# Substitutions in a minibinder against 5-formyltetrahydrofolate cyclo-ligase

The target is 5-formyltetrahydrofolate cyclo-ligase from Gammaproteobacteria.

Target sequence: MIQTLSKSDIRKNFLDKRLQLSFAQRFALSKKIHNNLIKQSAYRKSKNIGIFMPIQNEPILFLDHRKINYVPVIKNEHLQYCYLRKLLAQKSFNILEPIKKEHVQVKKLNLLIVPFIAFNEDLHRVGYGKGYFDRLLSLIVHQHYRPKIWGIGYQFQIYQNSFQDKSDIRLDKIITDRKIYE

Starting binder: DDDDDDLEVRLIYAMHFLRQLIKQLKGEDNKEERIAAVRKYGRSYMKDSLGISDEIFEKLIELVLKEQ

Co-folded model of the target and the binder:
């Protein structure tokens, strides 16, 4: 029997691995992820995309300016998507003021691109353990009109065994620097 | 108009990228190599992914470094 780790142990081990990436390694792997992402017809057809702001060595996103990109925010323990509107843009970048955020109903997005700490071949992911994405996804995943939900990450984040509960949400696709799982 | 809004979003994302890049490099390399790496990877990313000119990129670097 292959040893099975708890989600907490998986989270610790794989986050440590991701944090060991040099920037050069992270950048090169992120380019490979991007090349695999843009090959997907559903990505090319998507106009309104939920993305993320990379932290802790998550993949770098290479954005397409022709698409409308929305970023997640936490409000009252719920994850929402919004796009940033210019409130004030001056010729210099000396003034960085709060920008009024306009939230969008998630069901109006074509695609959500989500990061993870680990994933498995059953298209489940381990996140940071706060449950924000899982709560959002549970509200939308069974609806007739909902975005596609794709995970992106590094191939080394794969975990060989199951870790998911019945209530955990299965992703539609996972794209790594090496493979596409669907 | 639409172009102005799009540029502002790209600039906010660019600042986040630079903050994360500088954070990732802060403990591993000497200062000179860190600054060179920031320019090497930041410049190509800004131009190729975000459409941000070299002039604007250098101003963003100055802003992020002042935050340190």
């Amino acid at each position: 029997m292959i040893q099975t780790l708890s989600k907490s142990d998986i989270r610790k081990n794989f986050l440590d691995k991701r944090l060991q990436l040099s920037f050069a390694q992270r950048f090169a792997l992120s380019k490979k992820i991007h090349n695999n992402l843009i090959k997907q017809s559903a990505y090319r057809k998507s106009k309104n995309i939920g993305i993320f702001m990379p932290i802790q060595n998550e993949p770098i996103l290479f954005l397409d300016h022709r698409k409308i990109n929305y970023v997640p925010v936490i409000k009252n323990e719920h994850l929402q998507y919004c796009y940033l509107r210019k409130l004030l843009a001056q010729k210099s970048f000396n003034i960085l003021e709060p920008i009024k955020k306009e939230h969008v109903q998630v069901k109006k997005l074509n695609l959500l691109i989500v990061p993870f700490i680990a994933f498995n071949e059953d298209l489940h992911r381990v996140g940071y353990g706060k449950g924000y994405f899982d709560r959002l996804l549970s509200l939308i995943v069974h609806q007739h009109y909902r975005p596609k939900i794709w995970g992106i990450g590094y191939q080394f984040q794969i975990y060989q065994n199951s870790f998911q509960d019945k209530s955990d949400i299965r992703l539609d696709k996972i794209i790594t620097d090496r493979k596409i799982y669907e | 108009d639409d172009d102005d809004d799009d540029l502002e979003v790209r600039l906010i994302y660019a600042m986040h990228f630079l903050r994360q890049l500088i954070k990732q490099l802060k403990g591993e390399d000497n200062k000179e190599e860190r600054i060179a790496a920031v320019r090497k990877y930041g410049r190509s990313y800004m131009k190729d992914s975000l459409g941000i000119s070299d002039e604007i990129f250098e101003k963003l670097i100055e802003l992020v470094l002042k935050e340190q």

Every structure and every effect on binding described here is predicted by computation, not measured.

1. With H16Y, V38I and G51R, predicted affinity rises over the starting binder. In the binder's first helix, His16 lies against target Met53 and Pro54 and hydrogen-bonds to the proline's backbone. The larger Tyr16 instead spans target Met53 and Leu88, plausibly a good hydrophobic seat for its ring. The pose shifts, and binder Tyr13 gains a hydrogen bond to target Asn69. Binder Ile38 makes no lasting contact and Arg51 sits near the like-charged target Arg66, so the tyrosine is the likeliest contributor, though it is not tested alone. This becomes the working design.

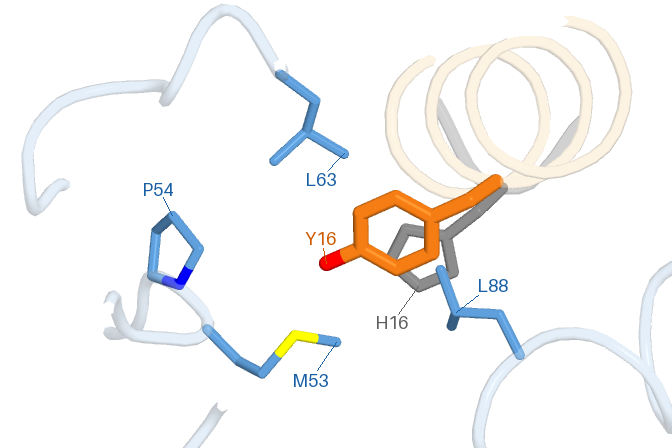
H16Y near target Met53, Pro54 and Leu88, with the old side chain gray, the new one orange and target residues blue. Each close-up shows one of several predicted models, with close polar atoms joined by dashes; the text follows the consensus of the predictions, so the two can differ.

2. V9A, Y13W and R34E together are predicted to be harmless but no better, so the working design stays. Binder Ala9 keeps target Arg85 but loses His65, while the tryptophan trades target Asn69 and His65 for Met53 and Pro54. In the second helix, binder Glu34 gains a hydrogen bond to the backbone of target Phe23. Salt bridges to target Arg85 disappear, so gains and losses may cancel.

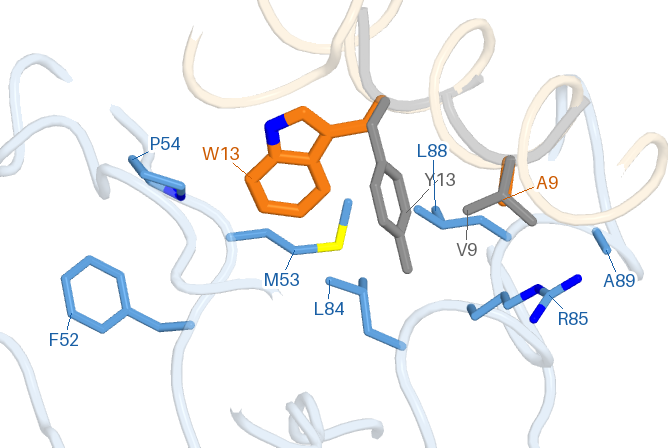
Y13W and V9A with target Met53, Pro54, Leu84 and Arg85.

3. D1M, Y13W and Q24V rank far lower than the working design. The tryptophan again lacks the bond to target Asn69, and binder Val24, though still against target Phe23, cannot make the glutamine's hydrogen bond to target Arg26. Losing these polar anchors probably outweighs the new contact between binder Met1 and target Tyr83.

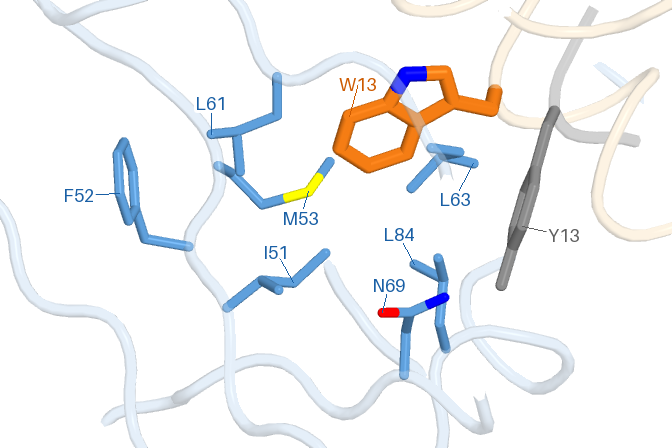
Y13W among target Met53, Leu63, Asn69 and Leu84.

4. The Y13F and Y45E variant is expected to be a much weaker binder. It has no reliable pose, so only the old contacts offer clues. Phenylalanine lacks the hydroxyl that presumably links binder Tyr13 to target Asn69. Glutamate puts a charge where binder Tyr45 rests on target Phe62 and bonds to the backbone of target Leu61 and Leu63.

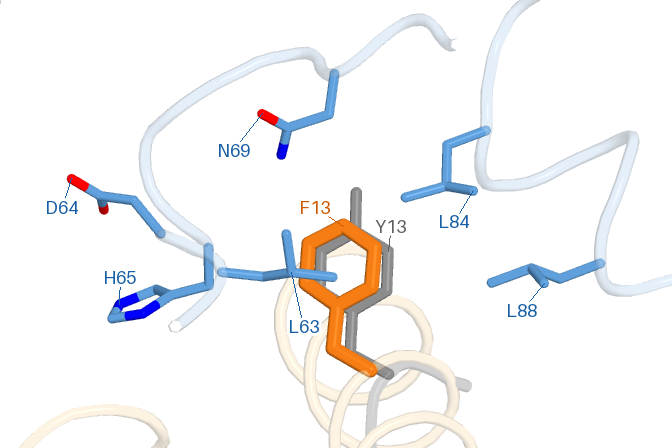
Y13F with target Leu63, His65 and Asn69.

5. V9A, E28R and K66S underperform in silico. Binder Val9 lies against target His65 and Arg85, whereas the smaller alanine meets target Leu84 in a shifted pose, and binder Glu8 loses its salt bridge to target Arg85. Neither of the other positions engages the target, which suggests that the valine helps hold this end of the helix in register.

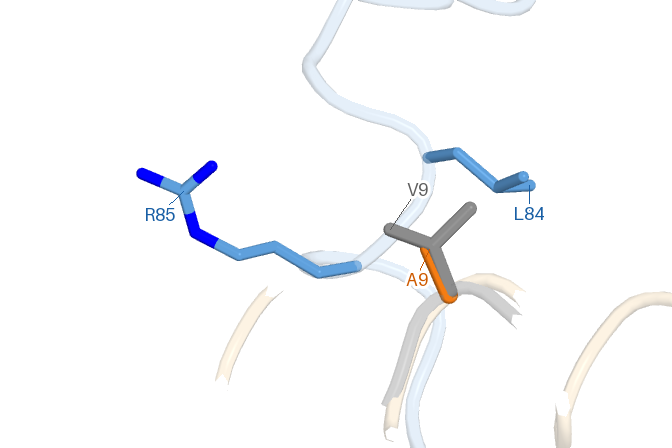
V9A beside target Leu84 and Arg85.

6. Predicted affinity falls sharply with R34E and G42S. Neither original residue, both in the binder's second helix, has a stable target contact, and the variant cannot be placed with confidence. The contacts do not explain this result.

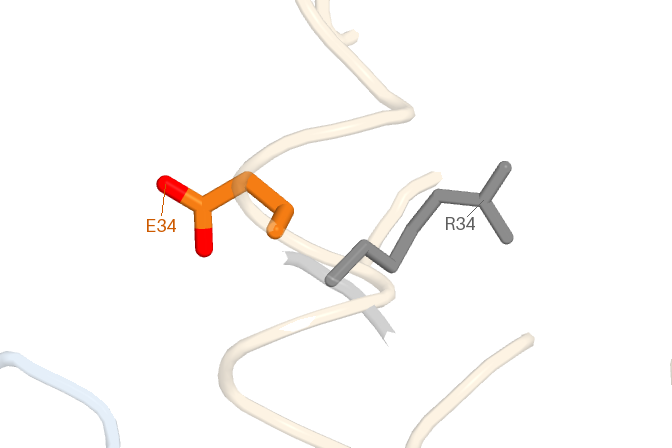
R34E, with no target residue near enough to draw.

7. Combining D1M, V9A and E28R is predicted to be harmful. Binder Met1 reaches target Tyr83, and binder Arg28 stays out of the interface. Binder Ala9 sits on target Leu84 and Arg85, while binder Asp6 and Arg10 let go of target His65. The resemblance to round 5 fits a cost for trimming the valine, although both rounds also share E28R.

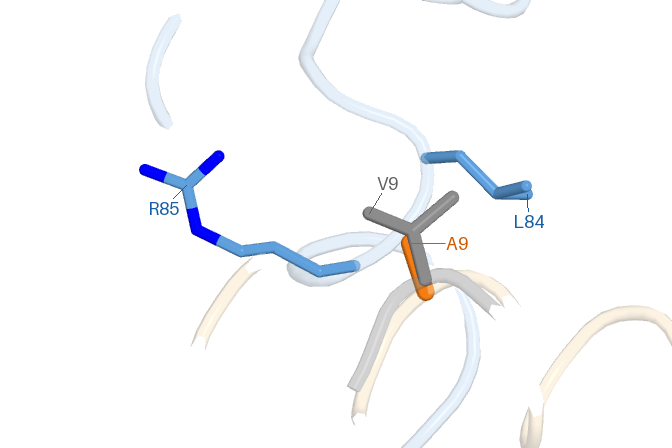
V9A and the neighbouring target residues Leu84 and Arg85.

8. D1M, V9A and A36K underperform badly in silico. No dependable pose emerges. Of the binder residues replaced, only Val9 contacts the target, but V9A appears in milder outcomes too, so its lost packing does not account for a drop this large.

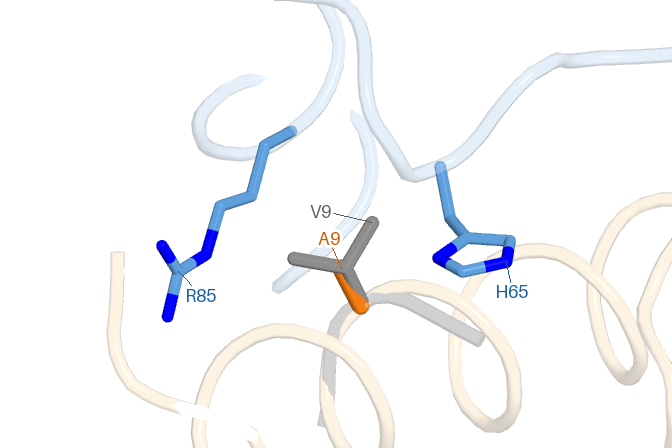
V9A laid onto the earlier pose, beside target His65 and Arg85.

9. With R19A and L50K, the design ranks lower. Binder Arg19 only grazes target Ser92, and binder Leu50 brushes target Leu63 and His65. Neither replacement keeps a contact. The pose shifts, taking binder Tyr13 and Tyr16 off target Leu88, so these marginal residues may help position the central ones.

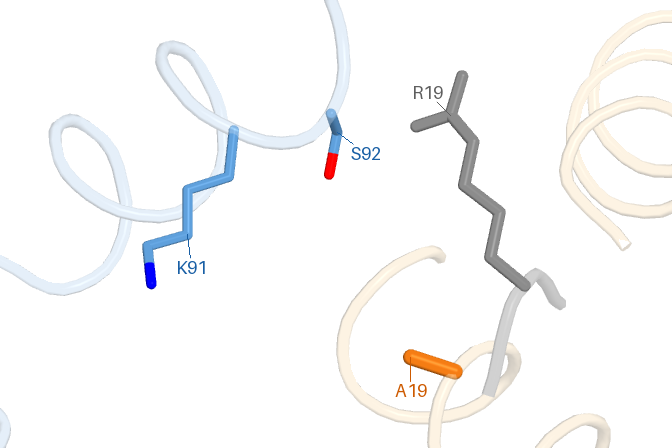
R19A near target Lys91 and Ser92.

10. D5E, D6A and S44I outperform the working design in silico and are carried forward. Binder Ile44 meets target Phe27 as the serine does, but offers the ring more hydrocarbon. In the binder's N-terminal loop, Glu5 loses the salt bridge to target Arg85, and Ala6 loses the hydrogen bond to target His65. Better packing at position 44 is a reasonable explanation, and those loop interactions appear dispensable here.

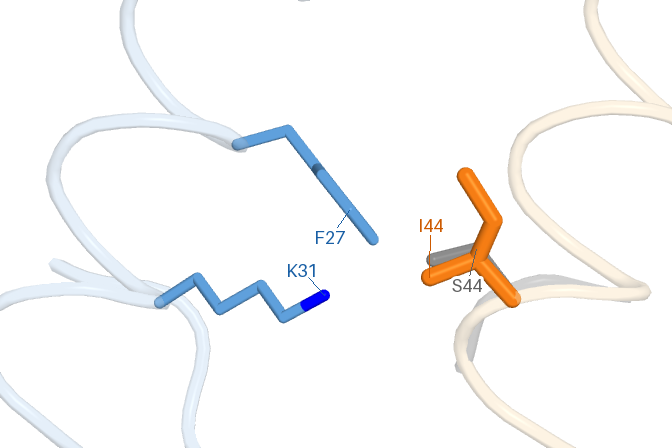
S44I with target Phe27 and Lys31.

11. V9I, F17L and K23R are predicted to be very harmful. Binder Phe17 rests on target Ile60, which the smaller leucine hardly reaches. Binder Ile9 moves to target Leu84, and binder Tyr13 loses its bond to target Asn69, while position 23 remains uninvolved. Either the missing ring or the extra bulk at position 9 could be responsible.

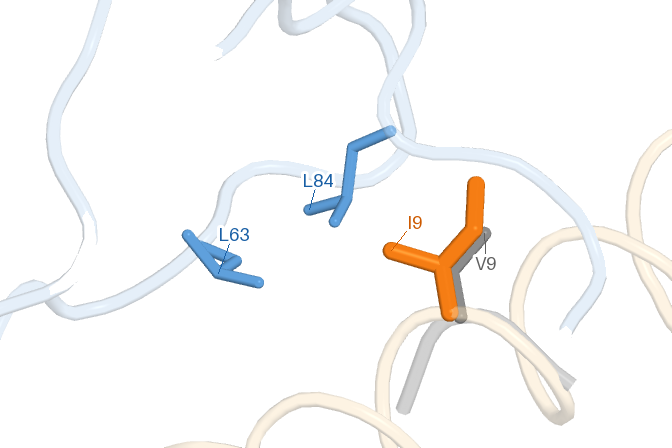
V9I beside target Leu63 and Leu84.

12. With A6V, Y45W and S49I, predicted affinity falls steeply, and the pose becomes uncertain. Binder Ala6 is peripheral, but Tyr45 and Ser49 both touch target Phe62 and hydrogen-bond to the adjacent target backbone. Their replacements are larger and have no hydroxyl, probably a poor match for a loop with exposed peptide groups.

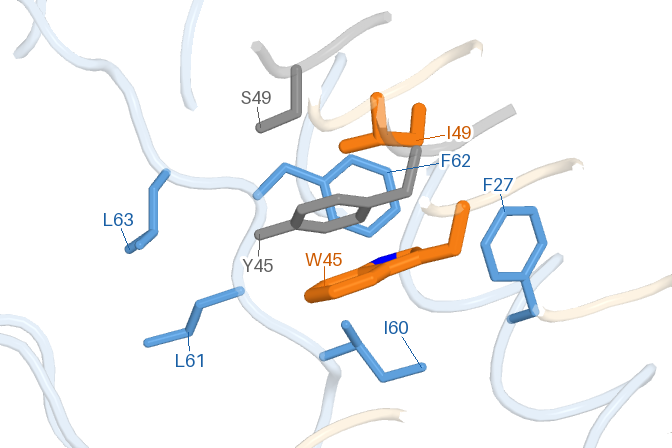
Y45W and S49I with target Leu61, Phe62 and Leu63.

13. A6E, R10H and Y13W rank far below the working design. Binder Arg10 lies along target His65, whereas neither the shorter His10 nor Glu6 holds a contact. The tryptophan reaches target Met53 and Pro54 but gives up His65, Asn69 and Leu88. The retreat from target His65 may compound the lost hydrogen bond.

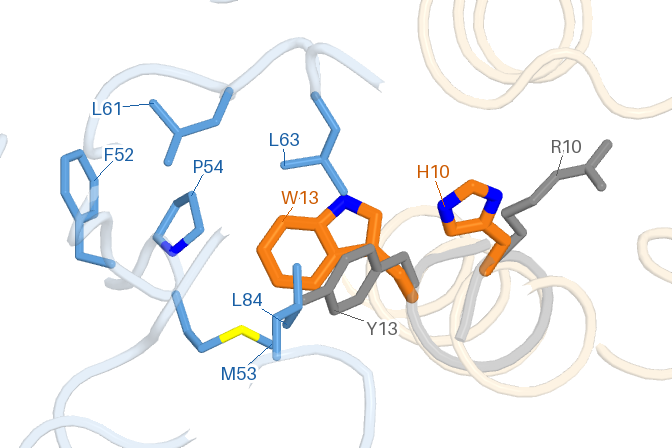
Y13W and R10H with target Met53, Pro54, Leu63 and Leu84.

14. L21A, Q24N and K31Y are expected to give a far weaker binder. Binder Ala21 still touches target Phe23, but has less surface to offer. Binder Asn24, one methylene shorter than glutamine, loses target Phe23 and the hydrogen bonds to target Arg26 and Asn57, suggesting that the amide needs its full reach. Binder Tyr31 finds no partner.

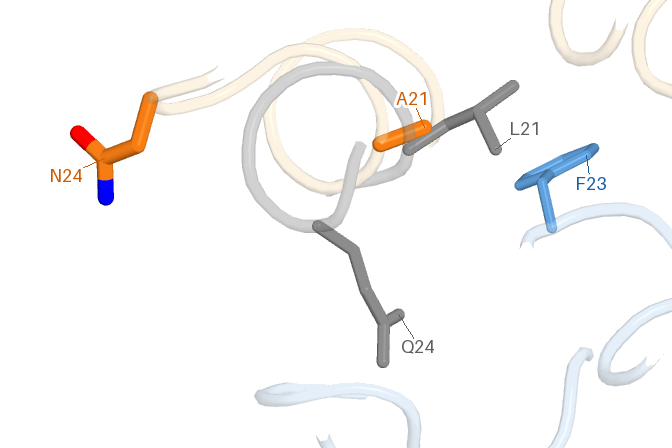
Q24N and L21A beside target Phe23.

15. Y13W and Q24V underperform by a wide margin in silico. Both side chains keep hydrophobic contacts, but the hydrogen bonds to target Asn69, Arg26 and Asn57 are gone. This echoes round 3 and shows that the pair is damaging without D1M, though it does not apportion the loss between them.

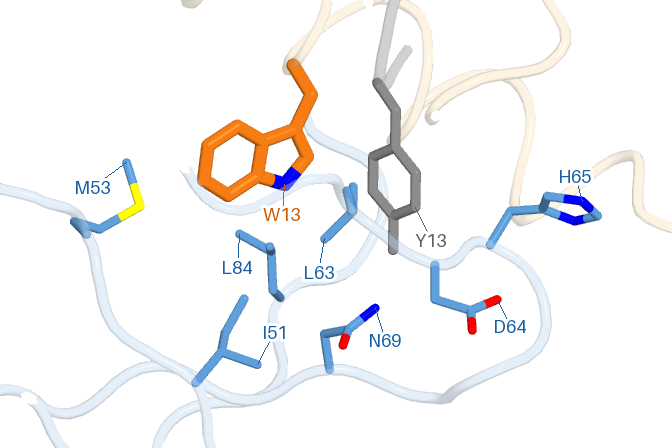
Y13W with target Met53, Leu63, His65 and Asn69.

16. E5F and G42S raise predicted affinity and join the working design. Where binder Glu5 has no lasting partner, Phe5 lays its ring against target Leu63 and His65. As the pose shifts, binder Asp4 forms a salt bridge with target Lys47, and binder Leu11 meets target Phe93, while binder Val9 and Arg10 leave target His65. Binder Ser42 makes no contact, so the ring is the more plausible cause, though an indirect effect of the serine is possible.

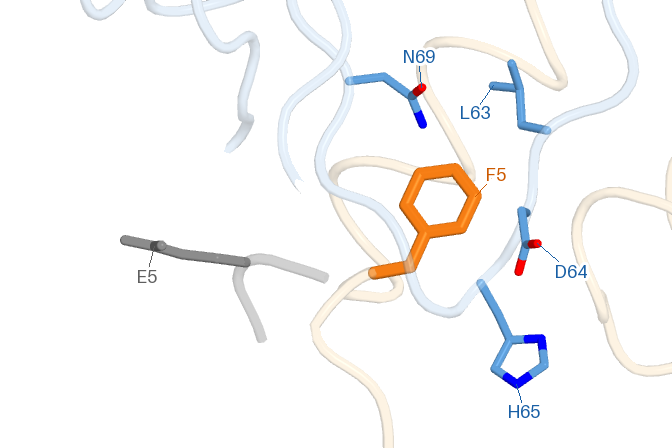
E5F with target Leu63, Asp64, His65 and Asn69.

The round 16 design is the best overall, ranking far higher than the start with a confidently predicted interface. Its net substitutions are D5F, D6A, H16Y, V38I, G42S, S44I and G51R.

Final binder: DDDDFALEVRLIYAMYFLRQLIKQLKGEDNKEERIAAIRKYSRIYMKDSLRISDEIFEKLIELVLKEQ

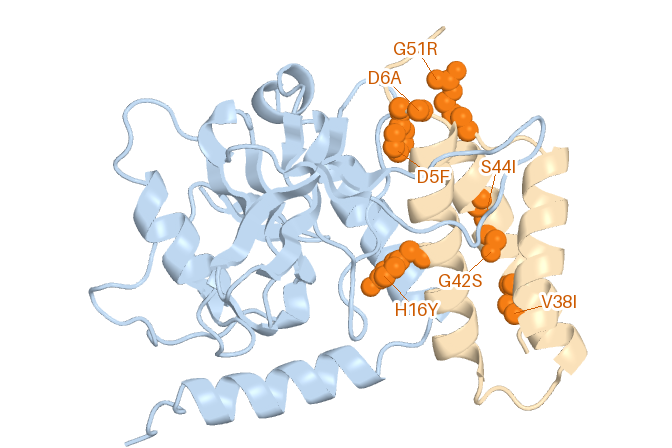
The final complex, with the target pale blue, the binder pale orange and side chains that differ from the start as orange spheres.

The predictions favor broad hydrophobic packing secured by a few well-placed hydrogen bonds. On the binder's first helix, that means tyrosines at 13 and 16 around target Met53, a medium-sized valine at 9, and Phe17 and Leu21 against target Phe23. Binder position 24 does best with glutamine, long and polar enough to bond to target Arg26. On the second helix, binder Tyr41 and Ile44 cover target Phe27, while Tyr45 and Ser49 offer hydroxyls to the backbone around target Phe62. An aromatic residue at binder position 5 extends the interface over target Leu63 and His65.

The predictions disfavor combinations that shorten binder Gln24, remove the hydroxyls at 13, 45 or 49, shrink Phe17 or Leu21, or put a charge at 50. Designs with tryptophan at 13 or a resized side chain at 9 at best break even. Because every round changes several residues, these preferences for individual positions remain inferences.